The target was a thioredoxin family protein from Cyanophyceae.

Target sequence: MTGRSQRRRTFLMASGGLASFLVGMGSLQQSRAAEMGKRMPEFAGIDTWLNSEPLTMKGLRGQVVGVQFWTFGCINCQRTLPHITSLYDTYADQGFVLVGVHTPEFPHERDLGNIEKAMQKWQIRYPVAVDNQFRTWRAYNNRYWPHLFLADRSGILRFDHIGEGRYGDIQRAVELLLQLNSAPQG

Starting nanobody, numbered sequentially along the chain: EVQLVESGGGLVQPGGSLRLSCTTSTSIFGDINMGWYRQAPGKQRELVASILISGLTFYADSMKGRFTISRDNARNTVFLEMNNLTTEDTAVYYCNALLQTDPFGIYEYWGQGTQVTVSS

Predicted complex (target, then binder):
């Protein structure tokens, strides 16, 4: 059947991946989702990294780390990219690492050549983790594109923002986190 | 509401060319991704080409080099230039528009389709 259709975002229906997060049976296991004030989850199940060797959040301790979930076809992501790339280019030499987690919304967004074409267009120089199986997406309990998470030098989530906008607040958060030294050891 | 009107389909011989057009009714044309999909009888609808709000274009592998997608924001129109057509390109071609007003949802709009038939 052809014609016009409107559809609500169905990624909310993927909350089935939250079964490990909340089963309703009183599991004692802590959530692995990204939570304010808790250690940011690792990059789960990433077989392909672009612009870098494979990274881990553990290996990034001492750095302020941003994790940006995106996909190249997302309109809000496209509008955000000039600001996020500028943020990285400005602060990368000051101890700020940004990792773009590319999690596809549509099948053609899984293609590495397409991802690389988009990275070239937007002059993305930061590492990109290719999350075609949604494993890092689920580890973060992420539900939105775009979604930025910022961790301090100890790997603790201190700021997050869903969607476009708030770029001044994001810049101030990065600057504040960078001014905080690595956790001093007594 | 976004309304999409396709034109330019028809009958063409193998090796021939067609230009499909899709005109939108929306004043927000510059804020939507546009694309062409096709569906042959008994097959699933498949992406042919996509053009993003940034102007970036993407093509299914079988169309690379033969098909070109472009957009004219002043006329609210997206085009598909199809060259070197084969009988396997016979399908109904659908214009597609994606609009995202916030991170919580996308809205997908489809035209009624235009038939392309490649036969000798």
């Amino acid at each position: 059947m052809t014609g016009r259709s409107q559809r609500r975002r169905t990624f909310l229906m993927a909350s089935g991946g939250l079964a490990s997060f909340l089963v309703g049976m009183g599991s004692l296991q802590q959530s692995r989702a990204a939570e304010m004030g808790k250690r940011m989850p690792e990059f789960a199940g990433i077989d392909t990294w672009l612009n870098s060797e494979p990274l881990t959040m553990k290996g990034l301790r001492g750095q302020v780390v941003g994790v940006q979930f995106w996909t190249f076809g997302c309109i809000n992501c496209q509008r955000t990219l000039p600001h996020i790339t500028s943020l990285y280019d400005t602060y990368a030499d000051q101890g700020f690492v940004l990792v773009g987690v590319h999690t596809p919304e549509f099948p053609h967004e899984r293609d590495l050549g397409n991802i690389e074409k988009a990275m070239q267009k937007w002059q993305i120089r930061y590492p990109v983790a290719v999350d075609n199986q949604f494993r890092t997406w689920r580890a973060y309990n992420n539900r939105y594109w775009p979604h930025l998470f910022l961790a301090d030098r100890s790997g603790i989530l201190r700021f997050d923002h869903i969607g476009e906008g708030r770029y001044g607040d994001i810049q101030r958060a990065v600057e504040l986190l960078l001014q905080l030294n690595s956790a001093p050891q007594g | 509401e976004v309304q999409l009107v396709e034109s330019g389909g028809g009958l063409v011989q193998p090796g021939g060319s067609l230009r499909l057009s899709c005109t939108t009714s929306t004043s927000i044309f510059g804020d939507i991704n546009m694309g062409w999909y096709r569906q042959a009888p008994g097959k699933q609808r498949e992406l042919v080409a996509s053009i993003l709000i940034s102007g970036l274009t993407f093509y299914a592998d079988s169309m690379k080099g033969r098909f070109t997608i472009s957009r004219d924001n002043a006329r609210n129109t997206v085009f598909l230039e199809m060259n070197n057509l084969t009988t396997e390109d016979t399908a109904v071609y659908y214009c597609n528009a994606l609009l995202q007003t916030d991170p919580f949802g996308i809205y997908e709009y489809w035209g009624q389709g235009t038939q392309v038939t490649v036969s000798s």

All structures and outcomes here are computational predictions, and none was measured.

## Design 1

L56->W/F104->D ranked far worse than the starting baseline, with no reliable complex predicted. In the binder, CDR2 residue L56 had lain against target K117, A118 and K121, and CDR3 residue F104 against target Y144. Either extra bulk on that helix or a charge replacing the aromatic contact could have been responsible.

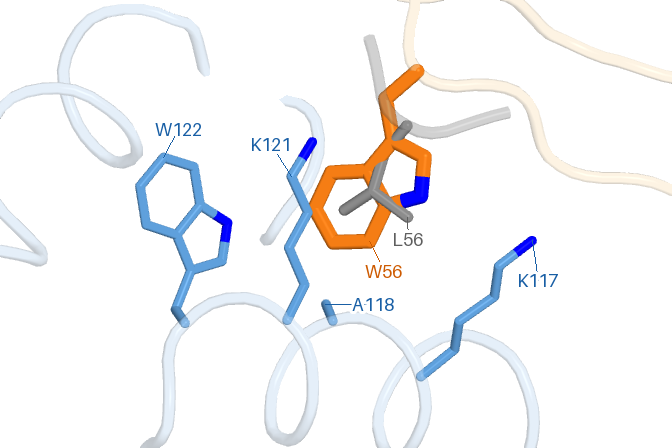
L56->W near target K117, A118, K121 and W122, with the old side chain gray, the new one orange and target residues blue. Here and below, any dashes link polar atoms that lie close in one sampled model; some don't hold up in repeat predictions, and the text doesn't count them.

## Design 2

F104->Y/I106->V left the ranking essentially unchanged, and the baseline was kept. Y104 preserved the aromatic contact with target Y144. The shorter V106, also in CDR3, gave up packing against target F106 but formed a backbone hydrogen bond with target R7.

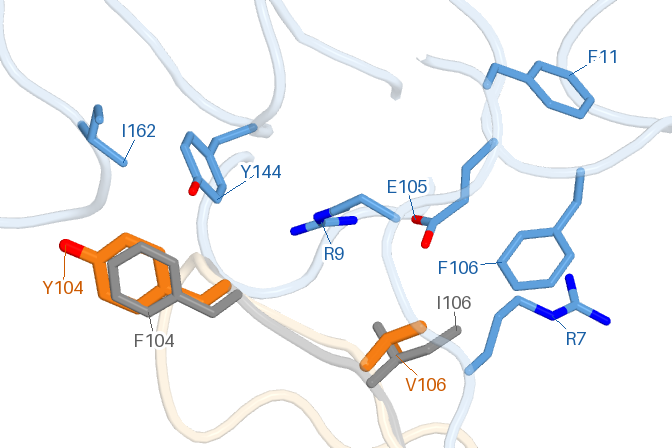
F104->Y and I106->V near target R7, R9, F106 and Y144.

## Design 3

I32->L/L52->R was computed to be highly unfavorable and yielded no dependable binding mode. CDR1 residue I32 had only grazed target I75, whereas CDR2 residue L52 had nestled against target F72, G73 and Q78. A long, charged arginine plausibly suited that largely nonpolar patch poorly.

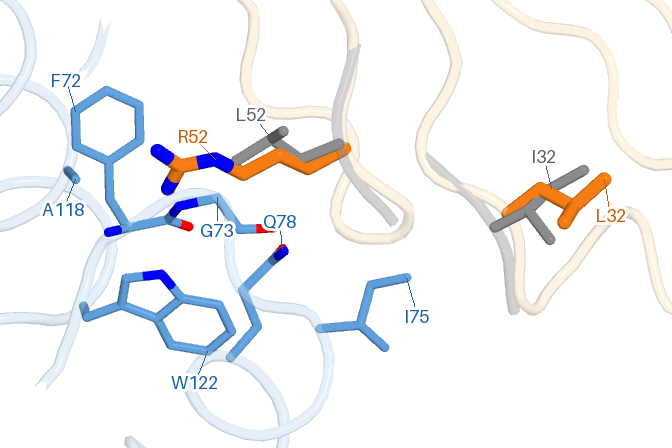
I32->L and L52->R, overlaid on the earlier pose, near target F72, G73, I75 and Q78.

## Design 4

With S54->Q/F104->G, the modelled interaction became much weaker and its geometry uncertain. S54 in CDR2 had hydrogen-bonded to target Q78 and touched target W122. Glutamine may have crowded this site, while glycine removed the ring that had met target Y144.

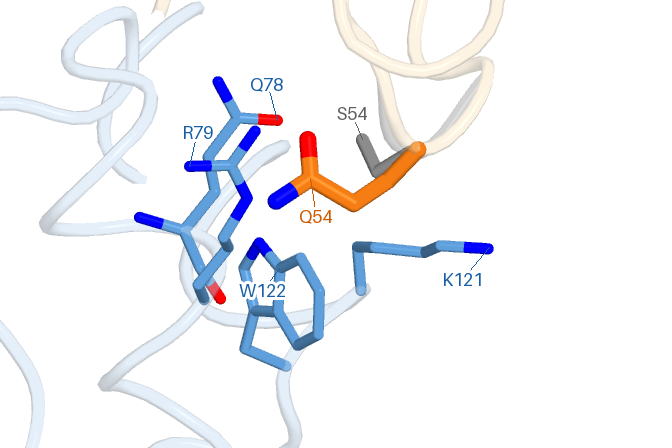
S54->Q, overlaid on the earlier pose, near target Q78, K121 and W122.

## Design 5

I53->R/F104->L ranked far below the baseline and could not be placed reliably. CDR2 residue I53 had rested on target I75 and Q78, so arginine probably brought a positive charge close to target R79. Leucine kept position 104 hydrophobic but no longer aromatic.

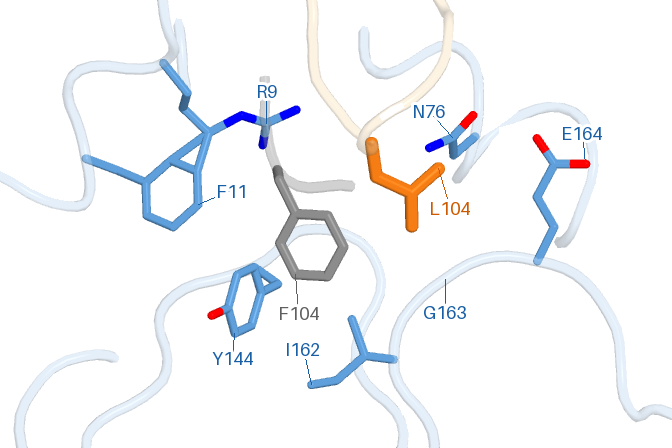
F104->L, overlaid on the earlier pose, near target R9, Y144 and I162.

## Design 6

L52->G/P103->E made the modelled interaction much weaker, leaving no well-defined complex. Glycine removed the side chain that had covered target F72 and G73. Glutamate replaced a rigid CDR3 proline seated on target I162 and G163, where a charge was probably hard to accommodate.

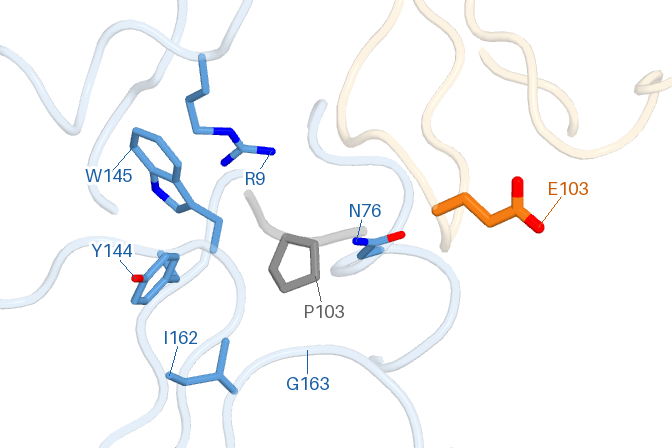
P103->E, overlaid on the earlier pose, near target W145, I162 and G163.

## Design 7

F58->K/P103->A was also computed to be very unfavorable, with the binder's placement unresolved. F58, in CDR2, had contacted target F72, N114 and K117. Lysine there may have both lost aromatic packing and repelled K117, while alanine at 103 could have loosened CDR3.

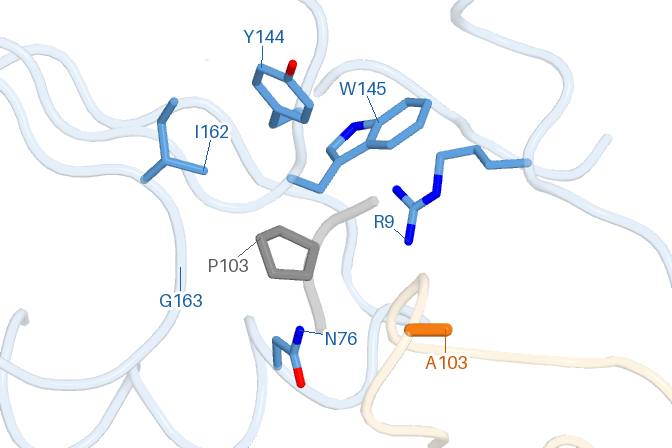
P103->A, overlaid on the earlier pose, near target W145, I162 and G163.

## Design 8

T57->G/F104->Y ranked far worse and gave no trustworthy pose. Because Y104 had been tolerated in design 2, suspicion fell on CDR2 position 57. T57 had bonded to target K117 through its backbone, which glycine retains, so added flexibility was a likelier cause than a missing chemical group.

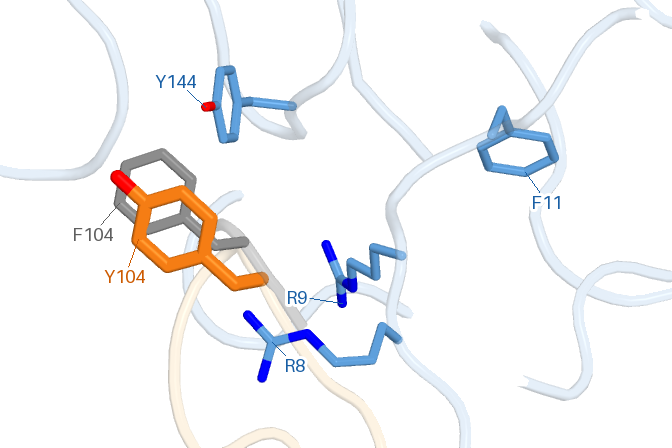
F104->Y near target R8, R9, F11 and Y144.

## Design 9

The modelled interaction weakened sharply with L52->Y/F104->M, and no convincing complex emerged. Tyrosine may have been too large for leucine's place against target F72, G73 and Q78. Methionine also removed the ring facing target Y144, and the two effects could not be separated.

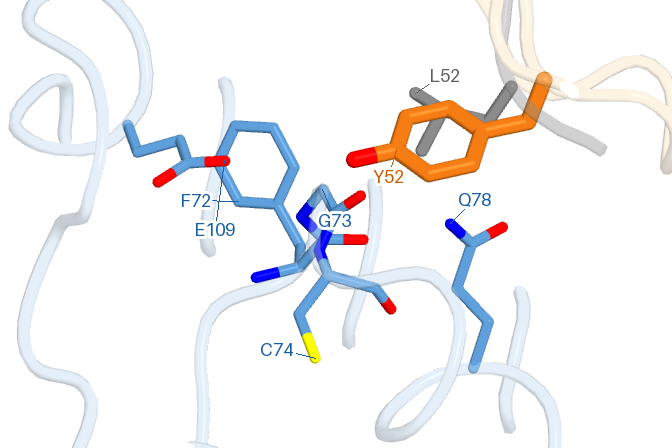
L52->Y, overlaid on the earlier pose, near target F72, G73 and Q78.

## Design 10

S54->W/L56->I ranked much worse, again without a reliable pose. Tryptophan probably overfilled the space serine had occupied between target Q78 and W122. Isoleucine, which branches closer to the backbone than leucine, may also have fitted less well along the target's K117–K121 helix.

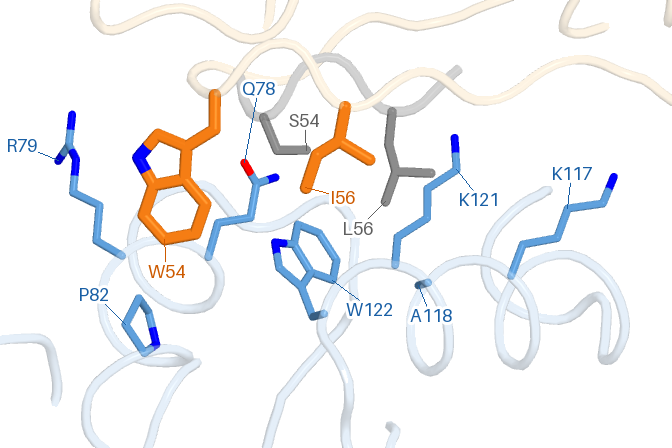
S54->W and L56->I near target Q78, K117, A118, K121 and W122.

## Design 11

N33->H/T57->P was computed to be markedly unfavorable, and the binding mode became uncertain. N33 in CDR1 had hydrogen-bonded to the backbone of target G73 and touched target I75, a geometry histidine might not reproduce. Proline could have distorted the binder backbone that bonded to target K117.

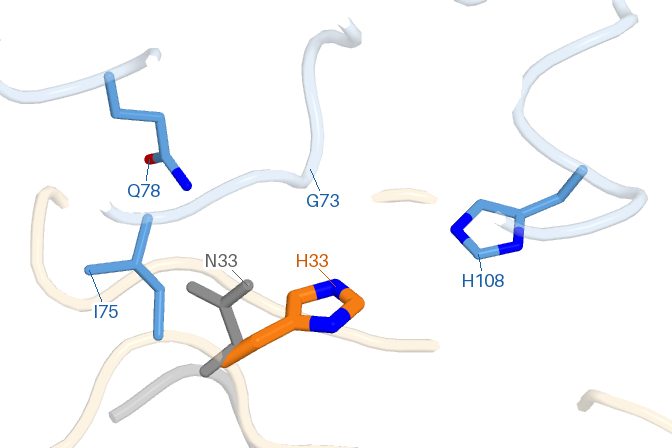
N33->H, overlaid on the earlier pose, near target G73, I75 and Q78.

## Design 12

F104->Y/G105->D ranked better and became the baseline. Y104 stayed against target Y144 and gained a backbone hydrogen bond with target R9. G105 in CDR3 had scarcely reached R9, whereas D105 hydrogen-bonded to target Q6. Aspartate plausibly complemented this arginine-rich target segment, although it was not tested alone.

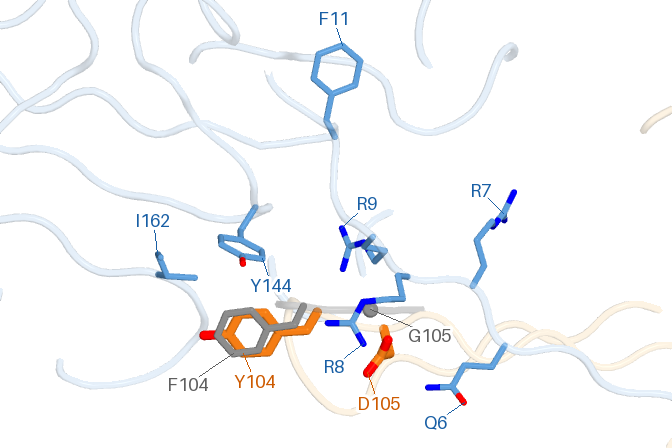
F104->Y and G105->D near target Q6, R8, R9 and Y144.

## Design 13

D105->G/I106->P ranked far below the new baseline, with no credible pose. Glycine removed the side chain bonded to target Q6. I106 had lain against target R9 and paired its backbone with target R7. Proline, lacking an amide hydrogen, probably disrupted such strand pairing.

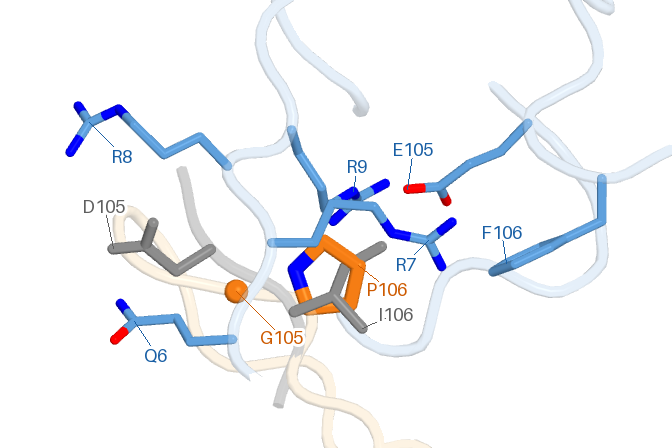
D105->G and I106->P, overlaid on the earlier pose, near target Q6, R7, R8 and R9.

## Design 14

With I32->M/I106->T the modelled interaction grew stronger, and both mutations were carried forward. M32 made no persistent target contact. T106 stayed against target R9, but the backbone bond to target R7 was absent from this model. Threonine may have suited the charged surroundings, though the contacts did not explain the gain.

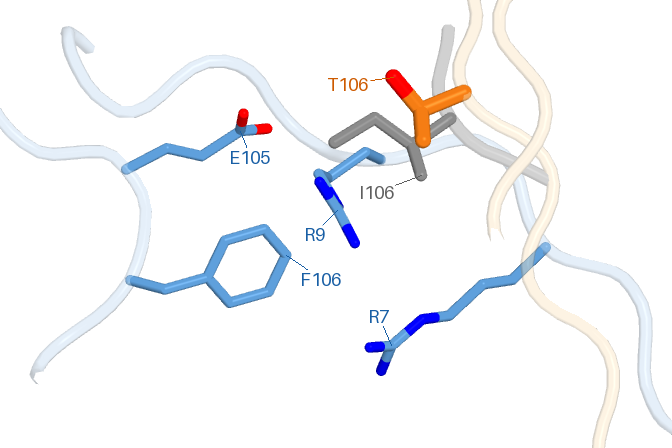
I106->T near target R7, R9, E105 and F106.

## Design 15

S54->A/L98->I was computed to be favorable and became the next baseline. A54 lost serine's side-chain hydrogen bond to target Q78, but its backbone bonded to target Q78 and K121, and it remained against target W122. Small size thus seemed more important than the hydroxyl. In CDR3, L98 had packed against target F106, whereas I98 only brushed target I75 and F106. Neither mutation was isolated.

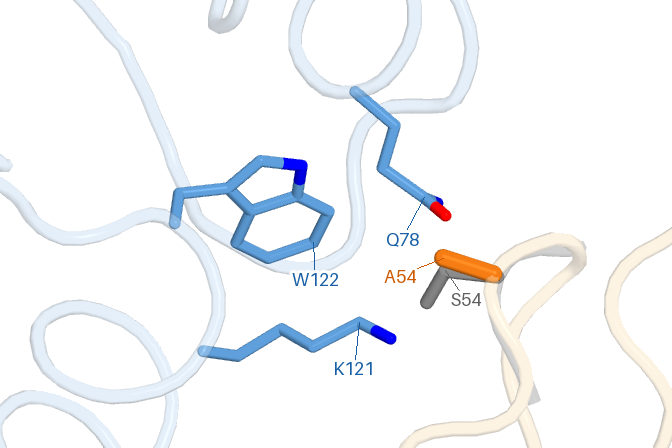
S54->A near target Q78, K121 and W122.

## Design 16

M32->Y/Y109->H ranked worse, so the baseline stood. Y32 found no stable target contact. In CDR3, Y109 had rested on target R4, whereas H109 met target S5. Binder D105 switched its salt bridge from target R8 to R7, binder Y107 left target Q6, and binder Q100 lost its backbone bond to target N76. These changes suggested that CDR3 had shifted along the target strand.

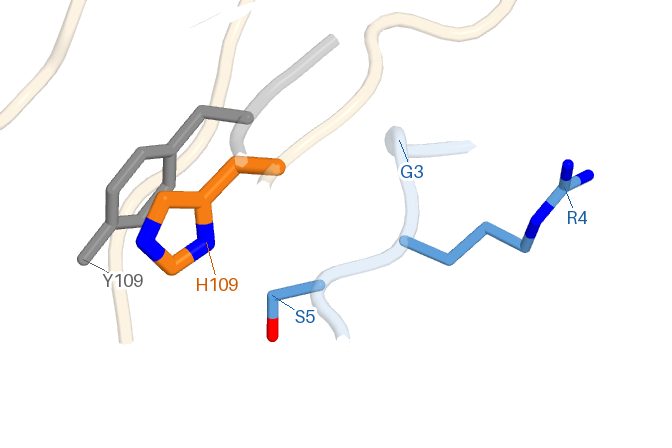
Y109->H near target G3, R4 and S5.

## The resulting nanobody

Design 15 was the best overall. It carried I32->M/S54->A/L98->I/F104->Y/G105->D/I106->T and ranked far better than the start, with a confidently predicted interface.

Final sequence: EVQLVESGGGLVQPGGSLRLSCTTSTSIFGDMNMGWYRQAPGKQRELVASILIAGLTFYADSMKGRFTISRDNARNTVFLEMNNLTTEDTAVYYCNAILQTDPYDTYEYWGQGTQVTVSS

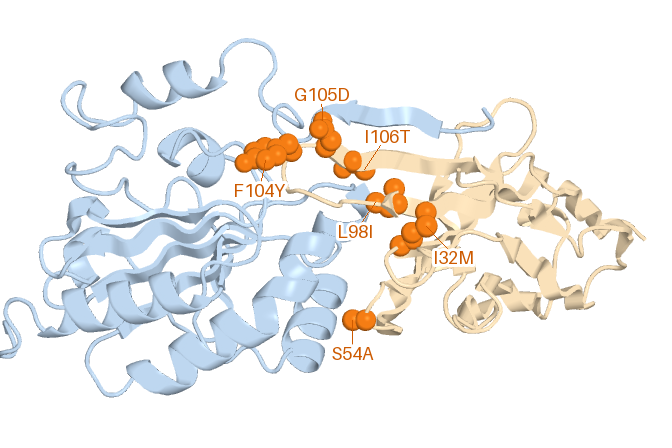
The whole final complex, with the target pale blue, the binder pale orange and side chains that differ from the start as orange spheres.

## What the predictions favored

On the target's folded face, the predictions favored retaining the binder's hydrophobic CDR2 residues: L52 against target F72 and G73, I53 against target I75 and Q78, and L56 and F58 along the target's N114–K121 helix. Position 54 suited a small side chain, and T57 supplied a backbone bond to target K117. In CDR1, D31 formed a salt bridge with target R79, and N33 hydrogen-bonded to target G73 and Q78.

In CDR3, the preferred pattern was polar Q100 bonding to target I75, N76 and E105, rigid P103 on target I162 and G163, and aromatic Y104 on target Y144. Acidic D105 paired with target R8, and Y107 and Y109 lay against target Q6 and R4. T106 hydrogen-bonded to target E105. In the final model, the backbones of binder Y104, T106, E108 and framework W110 paired with target R9, R7, S5 and G3, respectively, favoring an extended strand.

The predictions argued against positive charge at binder positions 52, 53 and 58, bulk at 54, glycine or proline at 57, and proline at 106. They also disfavored replacing L52, L56, P103 or the aromatic ring at 104. Because every design combined two mutations, these preferences remained inferences.